Q: What is the starting design, and how does it sit?

A: It is an antibody Fv against small ribosomal subunit protein uS19.

Target: MARAVWKGPFVDPSLLKKIGKLKDQSTKKPIKTWARNSTITPDFVGISFLIHNGKKFIPITISDEMVGHKLGEFAPTRQFAGHTPADKKAAAEKTPASKPGEKK

Starting Fv: VH: QVQLVQSGAEMKKPGASVKVSCKASGYTFTKDLIHWVRQAPGQGLEWMGWIGPYYGKTNYAQKFQDWVTMTRDTSINTAYMELRLRSDDTAVYYCARQVTSPSGALLDDWGQGTLVTVSS VL: DIQMTQSPSFLSASVGDRVTITCRASQGIDGFFAWYQQKPGKAPKLLIYAVDNLHRGVPSRFGGSGSGTEFTLTISSLQPEDFATYYCQQHFSSSWTFGPGTKVEIK

This is the structural model for those sequences.
């Protein structure tokens, strides 16, 4: 076995760098990222992300239960196929991407 | 059924501390952040901060950074907010559970509130 | 901190009226936005999350819209149980803020 066997979860180095920069700020803004395969660490708790799902950025704020999961689990690529009870009123395709503020 | 049950009303003097409890049931306590929000009589909602029960991580609003301490006891599923009181801290103090959805963070479940009255 | 303002501060209306409440953020908040309802003596209740999604159990007469820095809550036909105070809220930054509230009163 030897040294620490690094077959543990992947954590994206660019995310670690961005989180490190947030520690210098009194108020932390969301991190925009494409790193869907990055594992969520305890340092991520309470940080907000905009996670790209292939079409748009999905806003999410990390809670304790998410630690150990991958970011992409919380920004699924098939959002349009599924509905939450609250999303059923939006079945008329009034997604956030159609908001005026997003050039739409 | 998710419930957050808070400790009872308190009467205190300036300079004293109060420790408000928030006992959670109906979900896995260590999975979700607990926020504290207060409301002075006749005033709006004021966010104080949160605690992550599993790791004990906290995040306080700047205004409260030197005055509040948030803790928890996972063996009894209870979060605590302790505040060093000043004369203008009379308010109802709420705990709330953060539920995370694909569209952001939500304060879905709230405690009943705890009135803390500060008088000389 | 991101400042949130609401207009109007007070609104007097009759049952059946269409009501619109506006909230403005001091900067763009990328959909990290919610509306809460509070009745006297009760804890706040989540109404709308992510700008325009109704929370479970919220009647369809409630609707949210907006983008950038300006957001609205609409009640299409005011009911007796809708007389309450409404708060907007941002969670874009790690320092959360609520708007000052809009009280909706019976006329």
């Amino acid at each position: 076995m030897a040294r620490a066997v690094w077959k543990g979860p992947f954590v994206d180095p660019s995310l670690l760098k961005k989180i490190g920069k947030l520690k210098d700020q009194s108020t932390k803004k969301p991190i925009k990222t494409w790193a869907r395969n990055s594992t969520i660490t305890p340092d991520f708790v309470g940080i907000s992300f905009l996670i790209h799902n292939g079409k748009k950025f999905i806003p999410i704020t990390i809670s304790d239960e998410m630690v150990g999961h991958k970011l992409g689990e919380f920004a699924p690529t098939r959002q349009f196929a599924g509905h939450t009870p609250a999303d059923k009123k939006a079945a008329a395709e009034k997604t956030p991407a159609s908001k005026p503020g997003e050039k739409k | 059924q998710v419930q957050l049950v808070q400790s009872g009303a308190e009467m205190k003097k300036p300079g004293a501390s109060v420790k408000v409890s928030c006992k959670a049931s109906g979900y896995t306590f260590t999975k979700d952040l607990i926020h504290w929000v207060r409301q002075a009589p006749g005033q709006g909602l004021e966010w104080m901060g949160w605690i992550g029960p599993y790791y004990g991580k906290t995040n306080y609003a700047q205004k409260f950074q030197d005055w509040v301490t948030m803790t928890r006891d996972t063996s009894i599923n209870t979060a605590y907010m302790e505040l060093r009181l000043r004369s203008d801290d009379t308010a109802v103090y709420y705990c709330a559970r953060q539920v995370t959805s694909p569209s952001g963070a939500l304060l879905d479940d709230w405690g009943q509130g705890t009135l803390v009255t500060v008088s000389s | 901190d991101i400042q949130m303002t609401q207009s109007p501060s007070f609104l007097s209306a009759s049952v059946g009226d269409r009501v619109t409440i506006t909230c403005r953020a001091s900067q763009g908040i990328d959909g990290f936005f919610a509306w809460y309802q509070q009745k006297p003596g009760k804890a706040p209740k989540l109404l709308i999350y992510a700008v325009d999604n109704l929370h479970r159990g919220v009647p369809s007469r409630f609707g949210g819209s907006g983008s950038g820095t300006e957001f609205t809550l609409t009640i299409s036909s005011l009911q007796p149980e809708d007389f309450a105070t409404y708060y907007c809220q941002q969670h874009f930054s790690s320092s959360w803020t609520f708007g000052p509230g809009t009280k909706v009163e019976i006329k």

Numbering runs sequentially along each chain, and binder residues are marked VH or VL. All structures, and all changes in binding, are computed from modelled interfaces rather than measured.

VH CDR-H1 and CDR-H2 cover the target's Pro42 to Gly46 and Ser63 to Val67, while CDR-H3 lies along the strand holding Pro59 and Thr61. VL meets the target's Lys28 to Pro30 loop and a strand surface formed by Ser48, Leu50 and Pro59.

Q: What does VH Leu33Lys + VH Gly104Ser + VL Ser94Gly do?

A: VH Leu33 rests on target Ser63, VH Gly104 makes a backbone hydrogen bond with target Pro59, and VL Ser94 bonds to target Lys28. The variant is computed to be neutral. VL Gly94 loses its grip and some VH hydrogen bonds disappear, but the shifted pose brings a salt bridge between VL Asp52 and target Lys56, which may compensate.

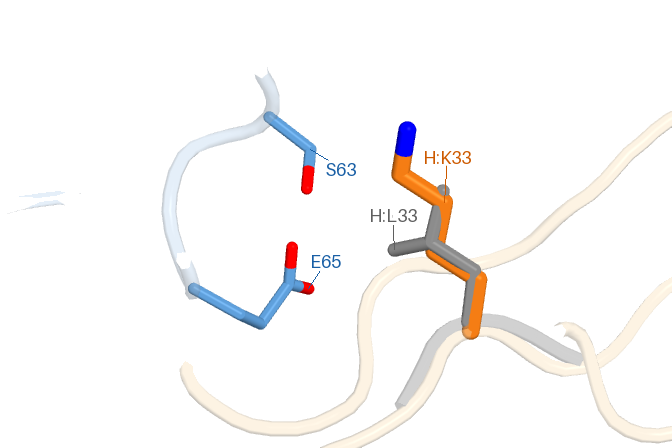
VH Leu33Lys beside target Ser63 and Glu65, with the old side chain gray, the new one orange and the target blue. These views use one predicted model apiece and draw its polar contacts as dashes; the discussion ignores those that don't recur across predictions.

Q: And VH Leu33Phe + VH Tyr55Asn?

A: Besides VH Leu33, this replaces VH Tyr55, which lies against target Pro42, Asp64 and Val67. The pair is predicted to destabilize the complex greatly, and no reliable pose emerges. Losing the ring or crowding target Ser63 could be responsible.

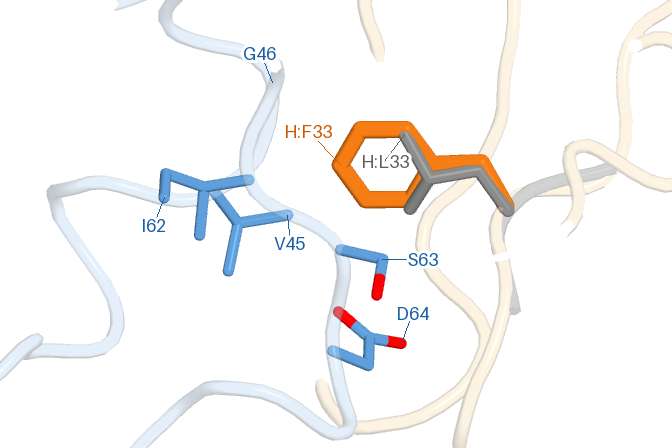
VH Leu33Phe overlaid on the earlier pose, near target Ile62, Ser63 and Asp64.

Q: How about VH Lys31Asp + VH Tyr54Arg?

A: VH Lys31 uses its backbone to bond with target Ser63 and Glu65, and VH Tyr54 does likewise with target Asp64. This variant is more likely to bind, by the model, and becomes the current lead. VH Arg54 adds a hydrogen bond to target Asp64's backbone, and its positive charge may suit this acidic spot. VH Asp31 keeps the bond to target Glu65 despite their like charges. Neither mutation can be credited alone.

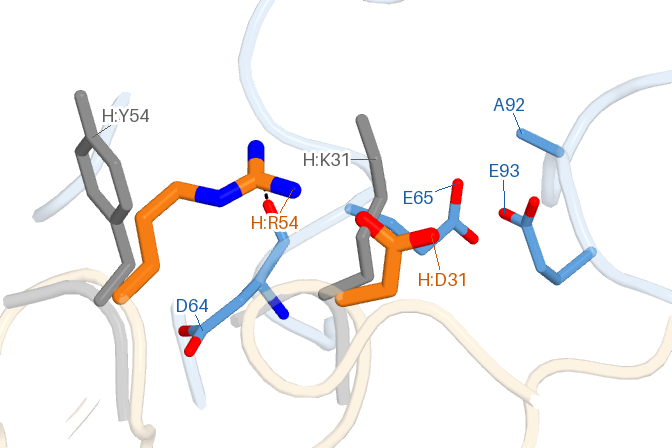
VH Lys31Asp + VH Tyr54Arg near target Asp64 and Glu65.

Q: What happens with VH Trp50Gln + VH Pro53His?

A: VH Trp50 covers target Val45 and Gly46, while VH Pro53 only grazes target Asp64. The change is computed to be unfavorable. VH Gln50 makes no lasting contact, and VH Lys57 loses its hold on target Asp43 and Val45. The broad indole ring probably helps seat this loop.

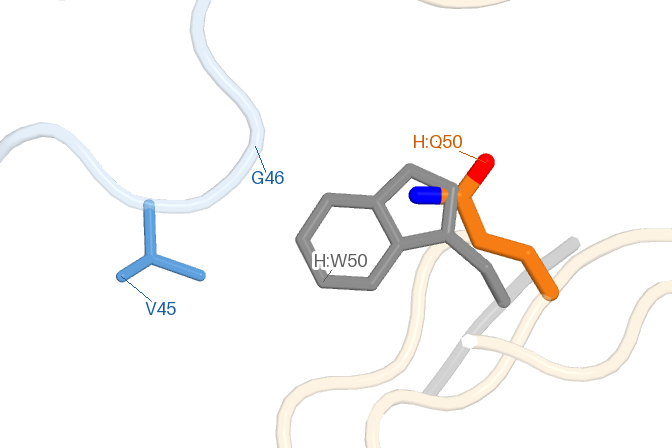
VH Trp50Gln beside target Val45 and Gly46.

Q: What about VH Thr100Ser + VL Gly31Val + VL Ser94Thr?

A: In the current lead, VH Thr100 bonds to target Ser63 and Glu65 and touches Met66 and Phe74. VL Gly31 brushes target Pro59, and VL Ser94 holds target Lys28. Predicted stability hardly moves. VH Ser100 bonds to target Thr61's backbone instead, VL Val31 settles on target Pro59, and VL Thr94 preserves the serine's contacts. Gains and losses may cancel.

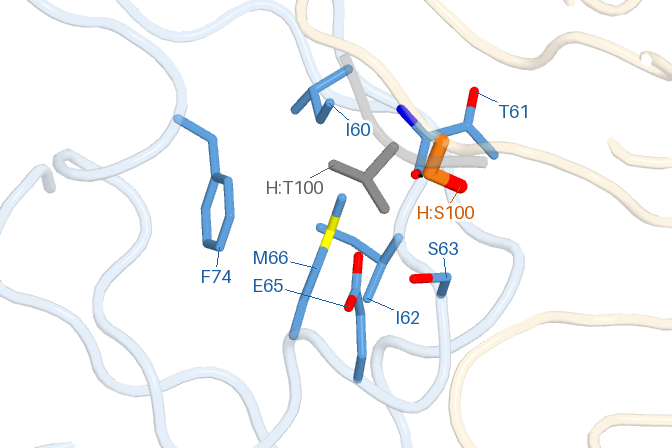
VH Thr100Ser near target Thr61, Ser63, Glu65 and Met66.

Q: And VH Tyr27Arg + VH Gly52Leu?

A: VH Tyr27 has no stable contact with the target, and VH Gly52 just reaches target Asp64. By the model, the variant is far less likely to bind, and its placement is uncertain. Leucine may not fit the glycine's space, or the tyrosine may support CDR-H1 from within.

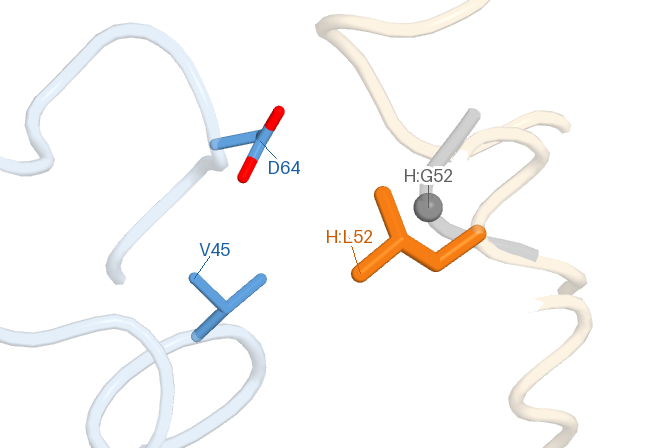
VH Gly52Leu near target Val45 and Asp64.

Q: What does VH Gln98His + VH Ser101Phe do?

A: VH Gln98 skims target Thr61 to Ser63, and VH Ser101 skims target Ile60. The pair is computed to be neutral. VH His98 now leans on target Thr61, and VH Phe101 on target Phe74, Pro76 and Phe80. The contacts do not explain why this extra packing brings no gain.

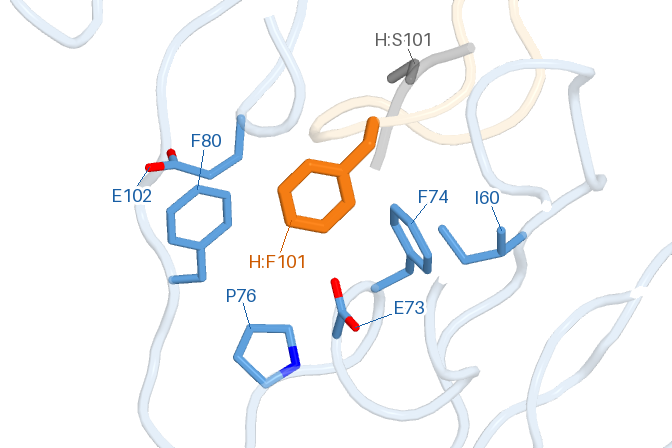
VH Ser101Phe near target Phe74, Pro76 and Phe80.

Q: How does VH Thr100Ser + VL Gly31Val + VL Phe92Tyr fare?

A: VH Thr100 again starts against target Ser63 and Glu65, and VL Gly31 near target Pro59, while VL Phe92 lies on target Lys29 and Pro30. The combination is predicted to stabilize the complex and becomes the current lead. VH Ser100 and VL Val31 meet target Thr61 and Pro59 as before, and VL Tyr92 keeps the ring's contacts. The earlier neutral result points toward the tyrosine, but that variant also carried VL Ser94Thr, so the credit is uncertain.

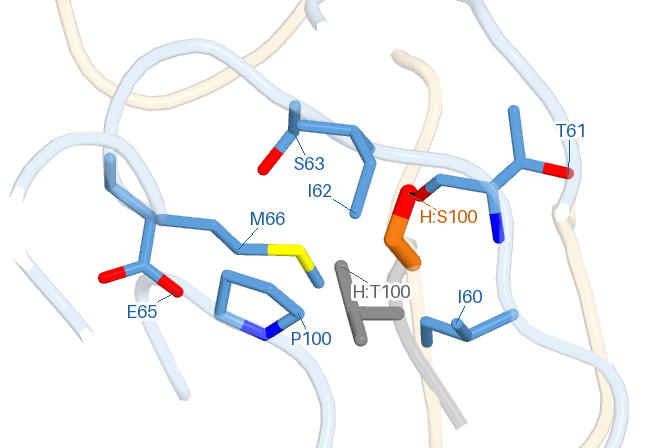
VH Thr100Ser beside target Thr61, Ser63 and Met66.

Q: What about VH Tyr55Arg + VH Val99Ile + VL Tyr92Arg?

A: VH Tyr55 covers target Pro42, Asp64 and Val67, VL Tyr92 covers target Lys29 and Pro30, and VH Val99 has no regular partner. The result is computed to be strongly unfavorable, with no dependable pose. Swapping the packed rings for flexible, charged side chains is a plausible cause.

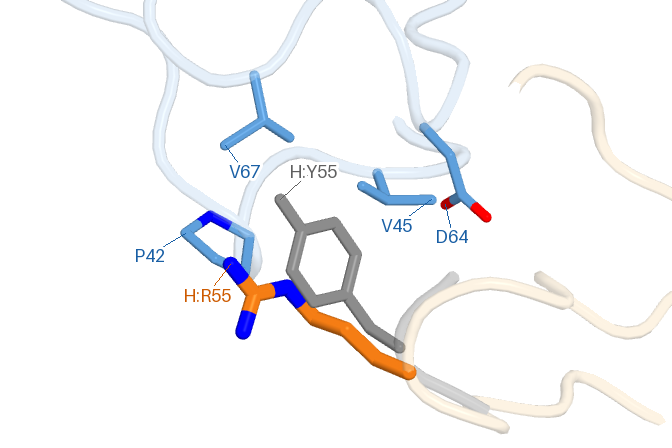
VH Tyr55Arg overlaid on the earlier pose, near target Pro42, Asp64 and Val67.

Q: And VH Tyr55Leu by itself?

A: This removes that same ring from target Pro42, Asp64 and Val67, and is predicted to destabilize the complex. Leucine reaches only target Pro42, and VH Asp31 trades its backbone bond with target Asp64 for one with Ser63. Hydrophobicity alone seems insufficient, since the site apparently needs tyrosine's breadth.

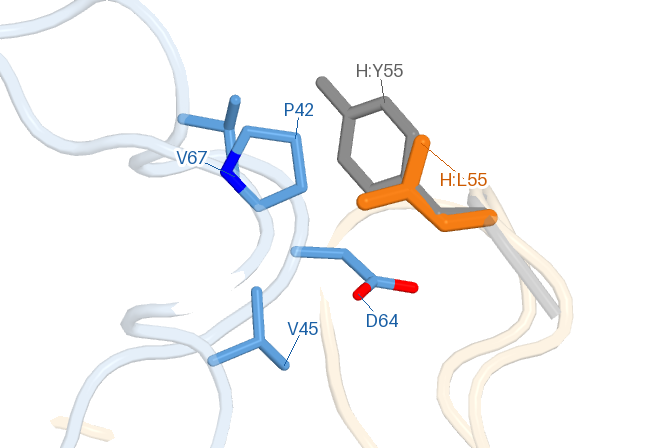
VH Tyr55Leu near target Pro42, Asp64 and Val67.

Q: What comes of VH Pro102Thr + VL Gln27Glu + VL Tyr92Leu?

A: VH Pro102 sits loosely by target Ile58 to Ile60 and Phe74, VL Gln27 grazes target Lys29, and VL Tyr92 rests on target Lys29 and Pro30. The model makes this variant much less likely to bind. VL Glu27 gains a salt bridge to target Lys29, but VL Leu92 retains only target Pro30. Lost ring packing, or a floppier CDR-H3 without proline, may outweigh the charge pair.

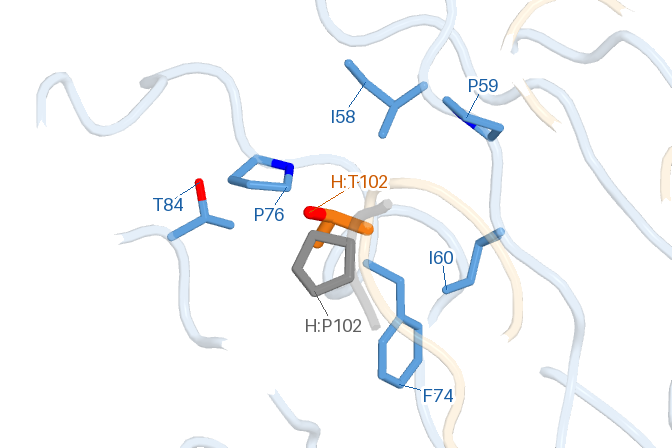
VH Pro102Thr near target Pro59, Ile60 and Phe74.

Q: What does VH Gly104Leu do?

A: VH Gly104 shares a backbone hydrogen bond with target Pro59. The mutation leaves predicted stability essentially unchanged. Leucine packs against that proline instead, apparently an even exchange.

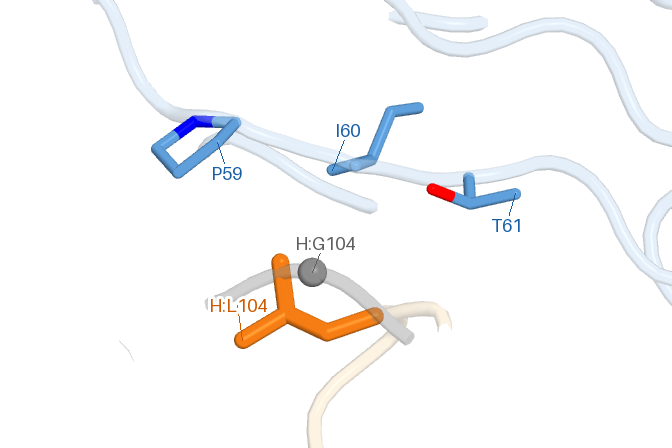
VH Gly104Leu beside target Pro59, Ile60 and Thr61.

Q: And VH Gly52Gln + VH Arg97Tyr + VH Asp108Glu?

A: VH Gly52 lies close to target Asp64, while the other two make no sustained target contact. The set is predicted to destabilize the complex severely, leaving no trustworthy pose. Both variants that enlarge VH Gly52 end this way, suggesting tight space, though neither isolates it.

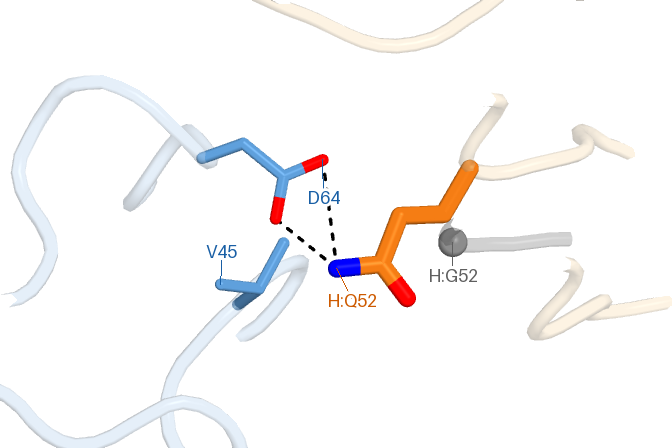
VH Gly52Gln near target Val45 and Asp64.

Q: How about VH Gln98Met?

A: VH Gln98 makes only glancing contact with target Thr61. The mutation is computed to be favorable and joins the current lead. Methionine packs against that threonine, probably because a flexible nonpolar chain suits its methyl group. Histidine also reached it, in a neutral pair of mutations, so contact alone may not suffice.

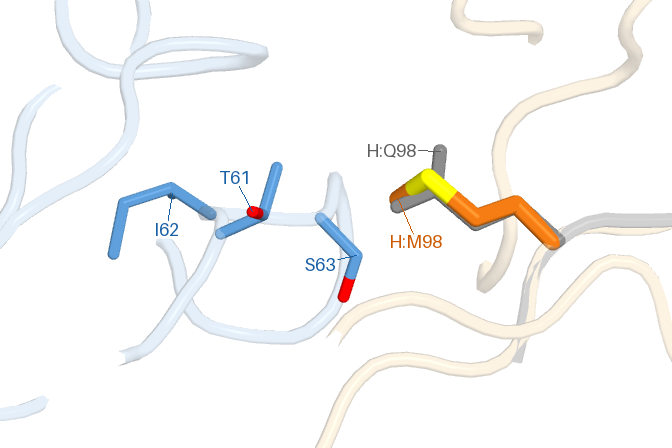
VH Gln98Met beside target Thr61, Ile62 and Ser63.

Q: What about VH Ser101Thr + VH Ser103Gly + VH Asp108Ala?

A: VH Ser101 lightly touches target Pro59 and Ile60, and the other two have no steady partner on the target. This variant is more likely to bind, by the model, and becomes the current lead. VH Gly103 forms a backbone hydrogen bond with target Pro59, and VH Pro102 settles on target Phe74. Glycine may let the loop bend toward the strand, but the three mutations cannot be separated.

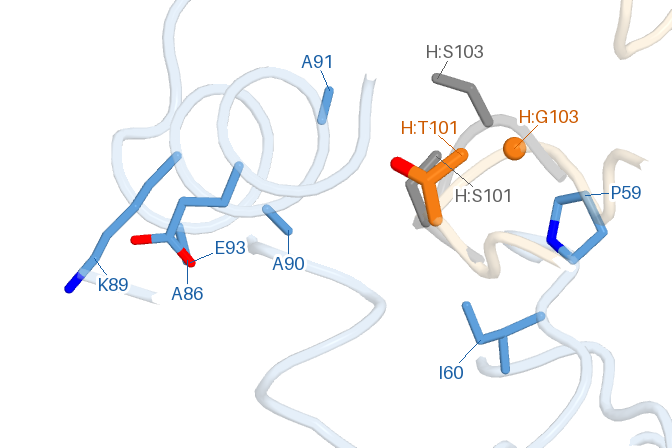
VH Ser101Thr + VH Ser103Gly near target Pro59, Ile60 and Ala91.

Q: And VH Pro102Ala + VH Gly104Arg + VL Phe32Leu?

A: VH Pro102 rests on target Phe74, VH Gly104 now only brushes target Pro59, and VL Phe32 spans target Pro30, Ser48, Leu50 and Pro59. The variant is computed to be highly unfavorable. VL Leu32 keeps only target Pro59, and VH Ala102 and VH Arg104 hardly engage. VL Val31 also leaves target Pro59, and VL Tyr92 leaves target Lys29, suggesting that the smaller side chains loosen the wider patch.

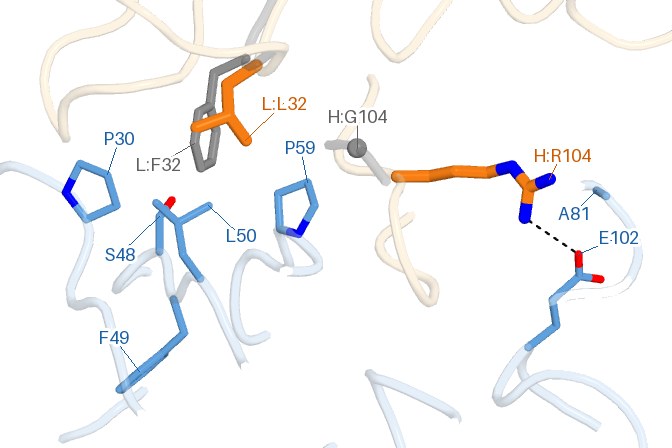
VL Phe32Leu + VH Gly104Arg near target Pro30, Ser48, Leu50 and Pro59.

Q: What does VH Arg97Gly + VH Ala108Asp + VL Ser94Ala do?

A: Neither VH residue holds the target, whereas VL Ser94 bonds to target Lys28 through both backbone and hydroxyl. The change is predicted to destabilize the complex. VL Ala94 keeps the backbone bond but loses the hydroxyl's. That may contribute, although glycine here appeared in a neutral variant, so altered support at the base of CDR-H3 is also plausible.

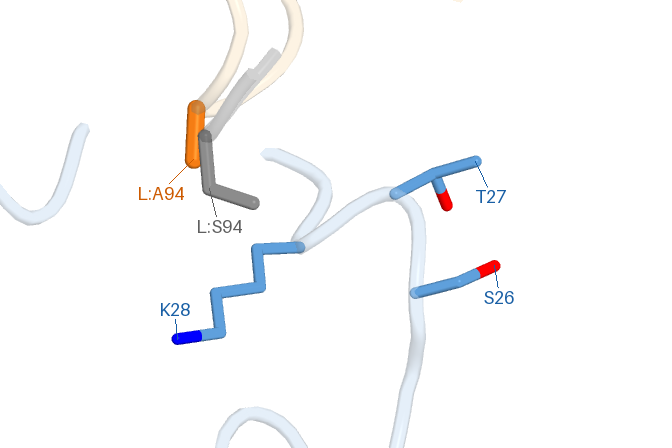
VL Ser94Ala beside target Ser26, Thr27 and Lys28.

Q: Which design comes out best?

A: The current lead does, carrying VH Lys31Asp + Tyr54Arg + Gln98Met + Thr100Ser + Ser101Thr + Ser103Gly + Asp108Ala and VL Gly31Val + Phe92Tyr. By the model, it is far more likely to bind than the start, and its interface is confidently predicted.

Final Fv: VH: QVQLVQSGAEMKKPGASVKVSCKASGYTFTDDLIHWVRQAPGQGLEWMGWIGPRYGKTNYAQKFQDWVTMTRDTSINTAYMELRLRSDDTAVYYCARMVSTPGGALLADWGQGTLVTVSS VL: DIQMTQSPSFLSASVGDRVTITCRASQGIDVFFAWYQQKPGKAPKLLIYAVDNLHRGVPSRFGGSGSGTEFTLTISSLQPEDFATYYCQQHYSSSWTFGPGTKVEIK

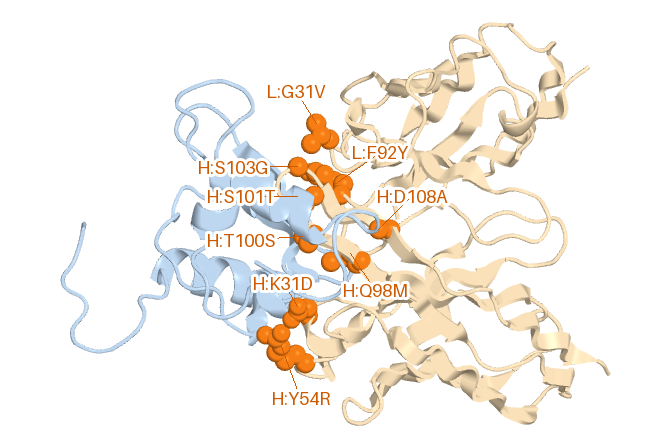
The final complex, with the target pale blue, the binder pale orange and changed side chains as orange spheres.

Q: What does this target want from a binder?

A: The predictions favor broad aromatic side chains at VH Trp50, VH Tyr55, VL Phe32 and VL Tyr92, covering the target's Val45, Pro42, Leu50 and Pro30 patches respectively. Along the target's Pro59 to Thr61 strand, they favor nonpolar packing from VH Met98 and VL Val31, with small residues at VH 100 and 103 bonding to the backbone. VH Pro102 against target Phe74, VH Arg54 at target Asp64 and a hydroxyl at VL 94 complete the favored set, though none is tested alone.

They disfavor shrinking the aromatics or making them charged, and probably also enlarging VH Gly52 or replacing VH Pro102. An added salt bridge or extra packing does not guarantee a predicted gain.